Side-chain changes in a minibinder against limonene-1,2-epoxide hydrolase

The target is limonene-1,2-epoxide hydrolase from Comamonadaceae.

Target sequence: MTTSISNERKMELFRTMARSWHEQDWETCAGLFAPDGILHSVMLAPVVGRQTILDRISKLGGANKQVTLNIERMGVIDGALVVQRVDEITIDGRRGDCPAVGVIEFDGDRIRCWRDYYDRDMLARAAGHDIQKVQP

Starting binder sequence: MKFKSKKKSNKELKELLDEAEDFAIENGLYDSDEVKAAVDFVEDKKDKGLLTESDVDYVIILFEY

Every structure and binding outcome here is a computational prediction, and none comes from an experiment.

The first mutant carries D57Y, in the binder's third helix, where the aspartate lies against target K65 and forms a salt bridge with it. Predicted binding is essentially unchanged, and the starting design remains the running best. The tyrosine touches target L60, K65 and I91 and hydrogen-bonds to the backbone of L60. These new contacts may just repay the loss of the charge pair.

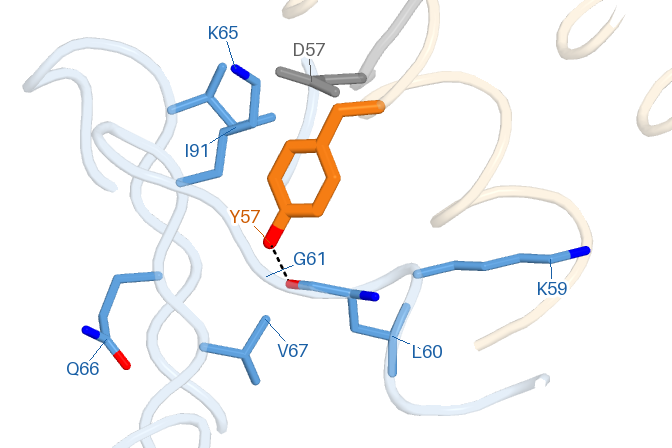
D57Y, with the old side chain in gray, the new one in orange and target residues, including L60, K65 and I91, in blue. Only one of the repeated predictions is pictured each time, with dashes for its possible hydrogen bonds; the discussion ignores those that don't recur across predictions.

Near the end of the same helix, E64Y replaces a glutamate that rests on target R56 and forms salt bridges with both R56 and K59. The mutant ranks higher and becomes the running best. Y64 lies against both basic residues, its backbone hydrogen-bonds to R56, and binder F23 now meets R56 too. Arginine and lysine have long hydrocarbon stems, and a broad ring probably uses that surface better than a carboxylate does.

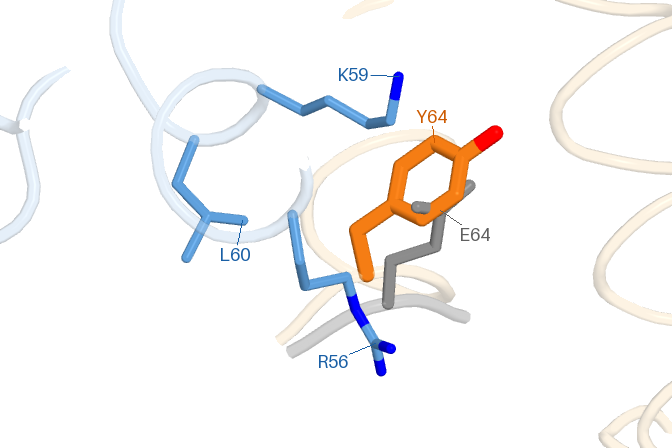
E64Y beside target R56, K59 and L60.

Y58F removes the hydroxyl from a third-helix tyrosine that sits on target A127 and G128. The prediction is about level, so the tyrosine stays. Phenylalanine covers the same residues along with target A124 and I131, which suggests that the ring does most of the work on this nonpolar patch.

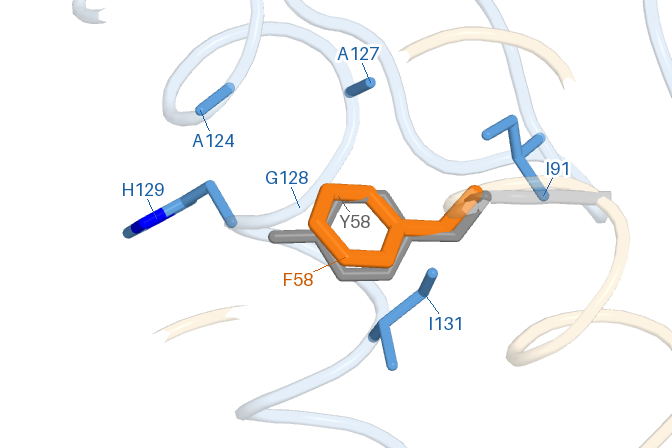
Y58F with target A124, A127, G128 and I131.

F3S shrinks a residue in the binder's N-terminal loop that has no lasting contact with the target. The mutant ranks alongside the running best and is not kept. Serine finds no partner either, and a salt bridge that appears between binder E19 and target K59 brings no evident benefit.

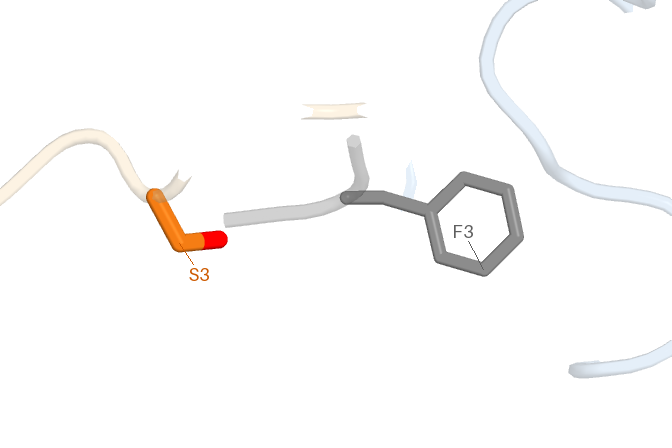
F3S, with the old binder laid onto the new pose and no target residue near enough to draw.

Y64N puts a small amide in place of the binder ring that lies on target R56 and K59. Predicted binding is weaker, and Y64 is retained. Asparagine touches the same residues and keeps the backbone hydrogen bond to R56, but the binder shifts, bringing its E34 into a salt bridge with target R120. Since tyrosine outranks both glutamate and asparagine, the size of the surface offered here probably matters more than simply making contact.

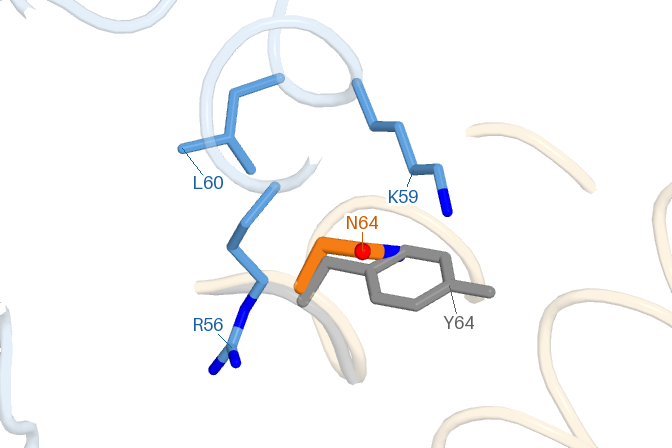
Y64N beside target R56, K59 and L60.

In the third helix, E53A trims a glutamate that only grazes target N64. The ranking hardly moves, and the change is set aside. Alanine makes no persistent contact, so the glutamate seems to contribute little in this design.

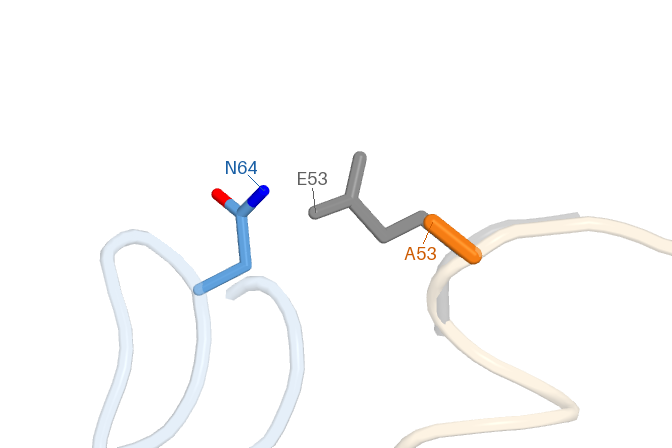
E53A next to target N64.

D57Y is now made on the binder that carries Y64, again removing an aspartate that touches and pairs with target K65. This mutant comes out behind in the prediction, and D57 stays. The tyrosine reaches only K65, while binder I61 loses target I89 and binder Y64 loses its backbone hydrogen bond to target R56. The ring apparently no longer finds enough contact to offset the salt bridge, so a change that is neutral in one background can be costly in another.

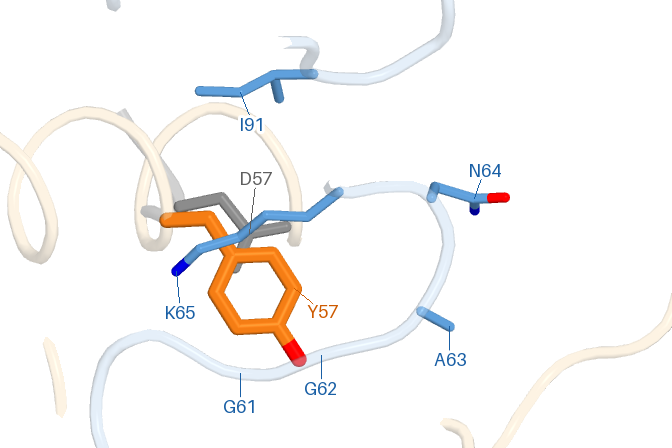
D57Y with target N64, K65 and I91.

M1N alters the binder's first residue, which has no stable partner on the target. The result is a near tie, and methionine remains. Asparagine is also unengaged. Binder E19 gains a salt bridge to target K59 and binder Y64 loses its backbone hydrogen bond to target R56, showing that such contacts can come and go without moving the ranking.

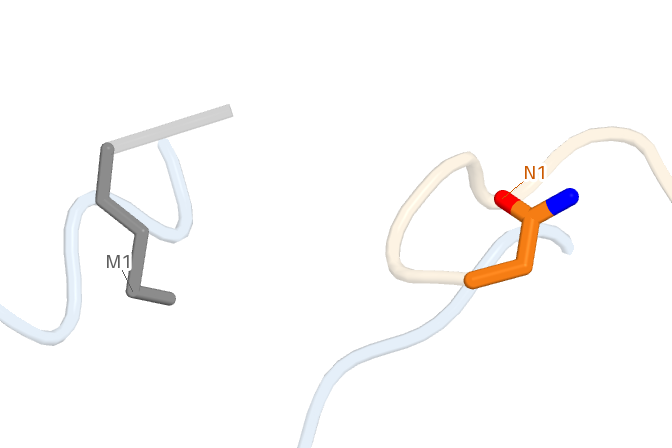
M1N, with the old binder overlaid on the new pose and no target residue within drawing range.

I61L changes the branching of a third-helix residue nestled among target L60, K65, I89 and A127. The mutant is a poorer predicted binder and is dropped. Leucine keeps I89 and A127 and adds target L123, but gives up L60 and K65. The two side chains are equal in size and similarly hydrophobic, so shape is the likely cause, with isoleucine spanning this site better.

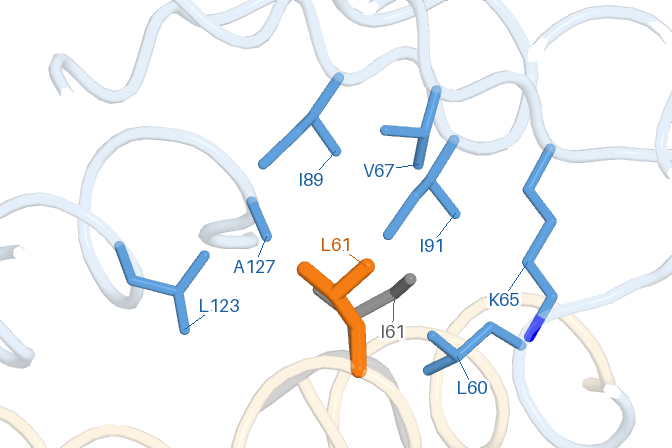
I61L among target L60, K65, I89, L123 and A127.

S32M replaces a serine, in the loop before the binder's second helix, that hydrogen-bonds to target D121. The mutant comes out ahead in the prediction, and the running best now carries both M32 and Y64. Methionine settles on target L44, which binder L29 releases. Binder E19 and E34 gain salt bridges to target K59 and R120 respectively, and binder E53 meets target N64, while binder S54 loses its hydrogen bond to target D92. The gain may come from the new nonpolar contact, from these wider adjustments, or from both.

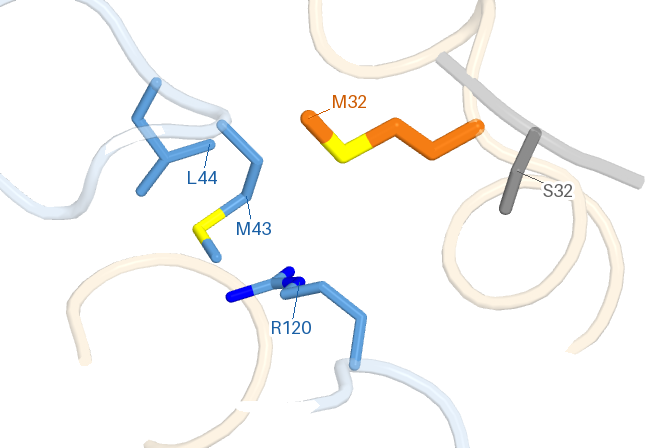
S32M near target M43, L44 and R120, with the old binder laid onto the new pose.

S5G removes a side chain in the N-terminal loop that makes no regular contact with the target. Predicted binding stays much the same, and serine is kept. Glycine brushes target A63, while binder Y65 gains contacts with target L60 and V67 and a hydrogen bond from its backbone to target S41. These additions bring no clear advantage.

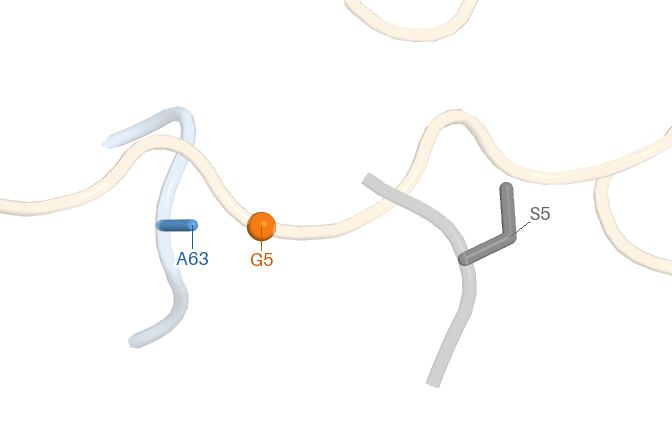
S5G near target A63, with the old binder superimposed on the new pose.

A38S adds a hydroxyl to a second-helix alanine that has no sustained contact with the target. The mutant ranks far lower and is discarded. Serine does not engage the target either. Hydrogen bonds rearrange elsewhere, with target N64 passing from binder D57 to binder E53, but the contacts do not explain so large a loss. Serine is more polar than alanine and less inclined to form a helix, so it may unsettle the binder's own fold.

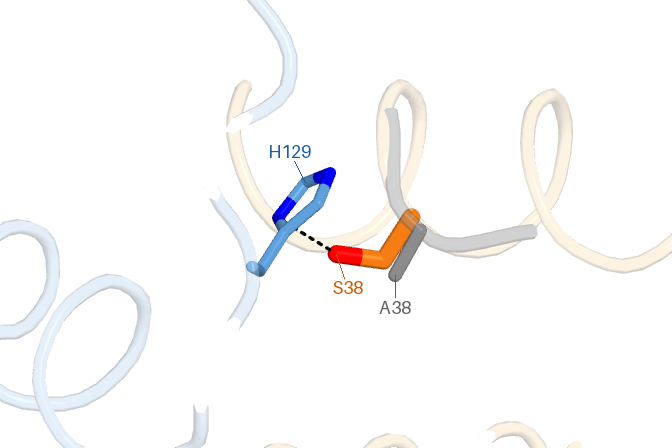
A38S with target H129.

F63L exchanges a third-helix ring that only skims target R56 for a smaller aliphatic side chain. Neither version has a clear lead, so F63 stays. Leucine skims R56 in the same way, and binder Y58 loses touch with target I131. An aromatic ring seems unnecessary at this marginal position.

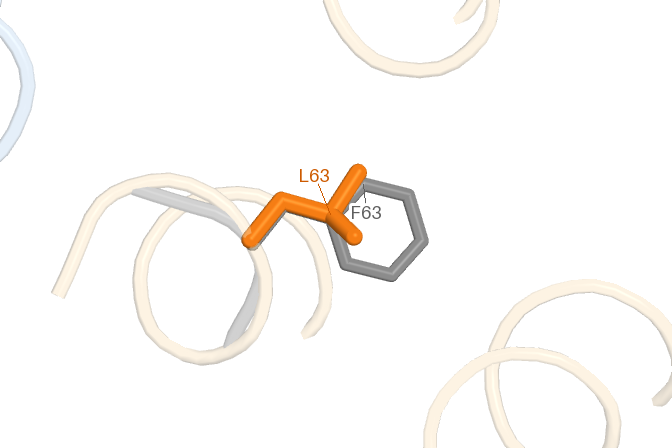
F63L, with no target residue close enough to be shown.

E34G removes a second-helix glutamate that lies against target R120 and forms a salt bridge with it, though it also sits near the like charge of target D121. Predicted binding is much weaker, and the running best stands. Glycine makes no lasting contact, and the binder moves. Its E21 takes up R120 and its N10 reaches target H129 and D130, while its E19, M32 and E53 lose their target partners. Loss of the charge pair could be responsible, as could glycine's tendency to loosen a helix.

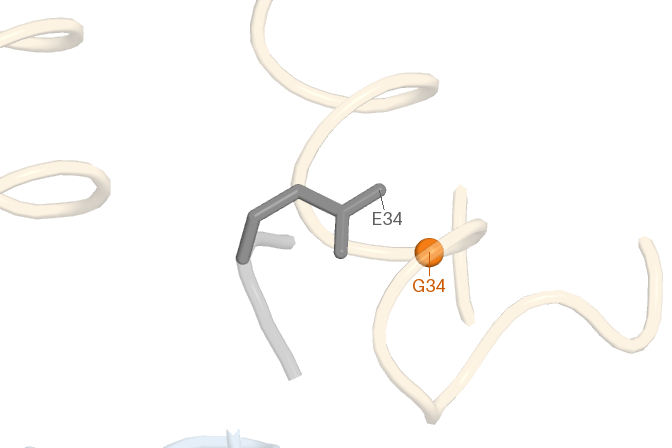
E34G, with the old binder laid onto the new pose and no target residue near enough to appear.

F41W enlarges a second-helix ring that rests on target I131. The mutant is about equal by the score and is not carried forward. Tryptophan lies on target H129 instead. Binder Y58 also gains H129 while losing target G128, and binder S54 regains its hydrogen bond to target D92. This part of the target appears to accept either ring, trading one contact for another.

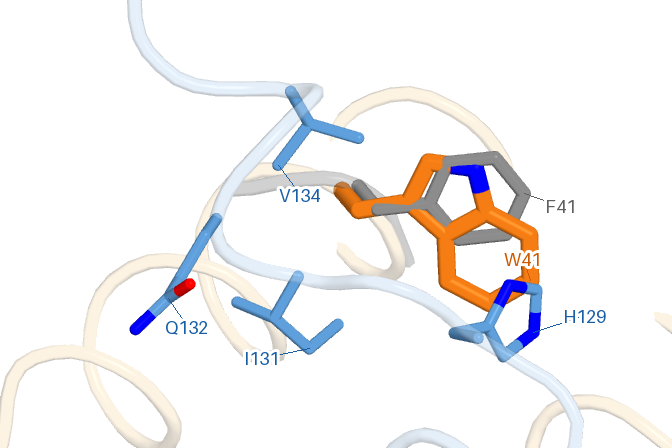
F41W with target H129, I131, Q132 and V134.

Y65Q changes the binder's last residue, a tyrosine that hydrogen-bonds to target D87 and fits against D87, Y118 and L123. The mutant is far inferior by the score, so the tyrosine is retained. Glutamine keeps L123 and hydrogen-bonds through its backbone to target S41, but D87 and Y118 are lost, and binder I61 parts from target L60. A flexible amide probably cannot replace a rigid ring that both fills space and holds a hydroxyl out to the aspartate. This change does not separate those two roles.

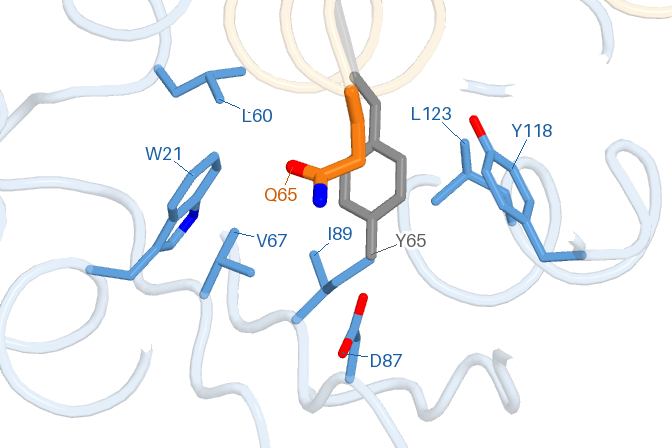
Y65Q among target residues including L60, D87, Y118 and L123.

E34L puts a hydrophobic side chain in place of the binder glutamate that pairs with target R120 near D121. The mutant falls far behind in the prediction, and E34 stays. Leucine finds no steady partner, the pose shifts, and binder E19, M32 and E53 again lose their contacts, despite gains at binder S54 and Y65. Leucine suits helices well, so flexibility alone is unlikely to explain both results at this position. The missing glutamate and its salt bridge are the more plausible common cause.

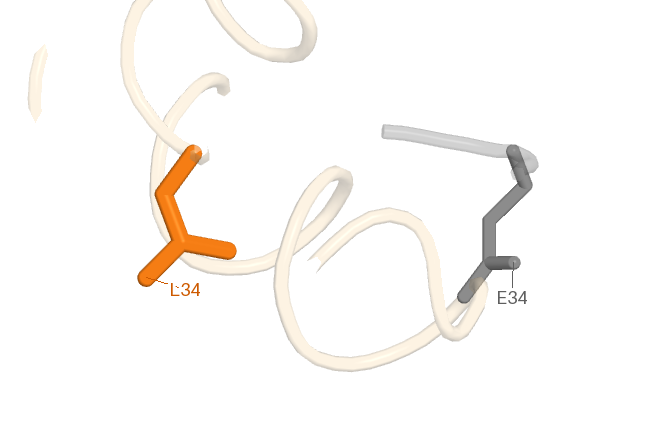
E34L, with the old binder overlaid on the new pose and no target residue close enough to draw.

M32L swaps the binder methionine that rests on target L44 for a shorter, branched side chain. Predicted binding is comparable, and methionine is kept. Leucine only lightly touches target M43, L44 and R120, and the backbone of binder Y65 gains a hydrogen bond to target S41. Close packing on L44 therefore seems dispensable, and nonpolar character may count for more here than exact fit.

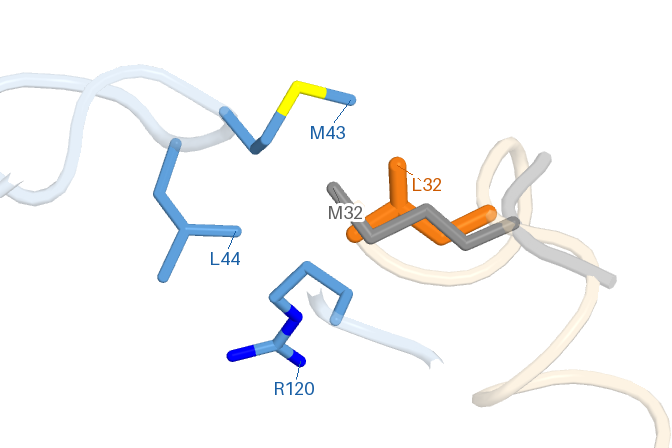
M32L beside target M43, L44 and R120.

The best design overall carries S32M and E64Y. It is a far better predicted binder than the starting design, and its interface is modelled with confidence.

Final binder sequence: MKFKSKKKSNKELKELLDEAEDFAIENGLYDMDEVKAAVDFVEDKKDKGLLTESDVDYVIILFYY

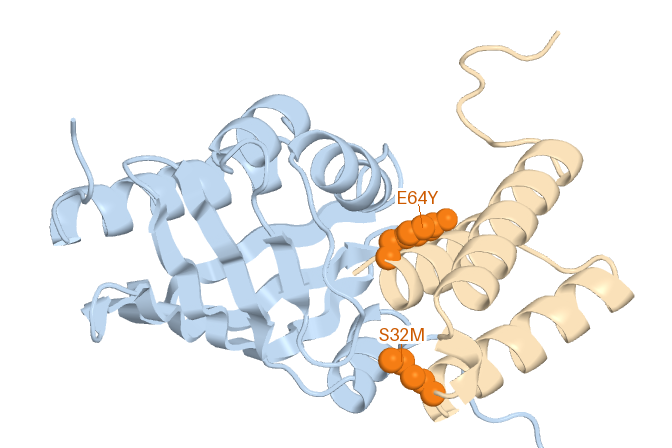
The final complex, with the target in pale blue, the binder in pale orange and the side chains changed by S32M and E64Y as orange spheres.

Against this target, the predictions favor a binder that presents aromatic and well-shaped nonpolar side chains along its third helix and C-terminus. Tyrosine at binder position 65 reaches target D87, Y118 and L123, and tyrosine at 64 lies on target R56 and K59, where it outranks even a complementary charge. Isoleucine at 61 spans target L60, K65, I89 and A127. Either tyrosine or phenylalanine serves at 58, over target A127 and G128. Outside that helix, binder position 32 does well with methionine or leucine near target L44, and position 41 accepts phenylalanine or tryptophan.

The predictions also favor keeping two of the binder's acidic residues: above all E34, paired with target R120, and also D57, paired with target K65. They disfavor glycine or leucine at 34, glutamine at 65, asparagine at 64, leucine at 61, and tyrosine at 57 once Y64 is present. Serine at 38 is also best avoided, even though the alanine there has no steady contact with the target. The changes tried at binder positions 1, 3, 5, 53 and 63 make little predicted difference.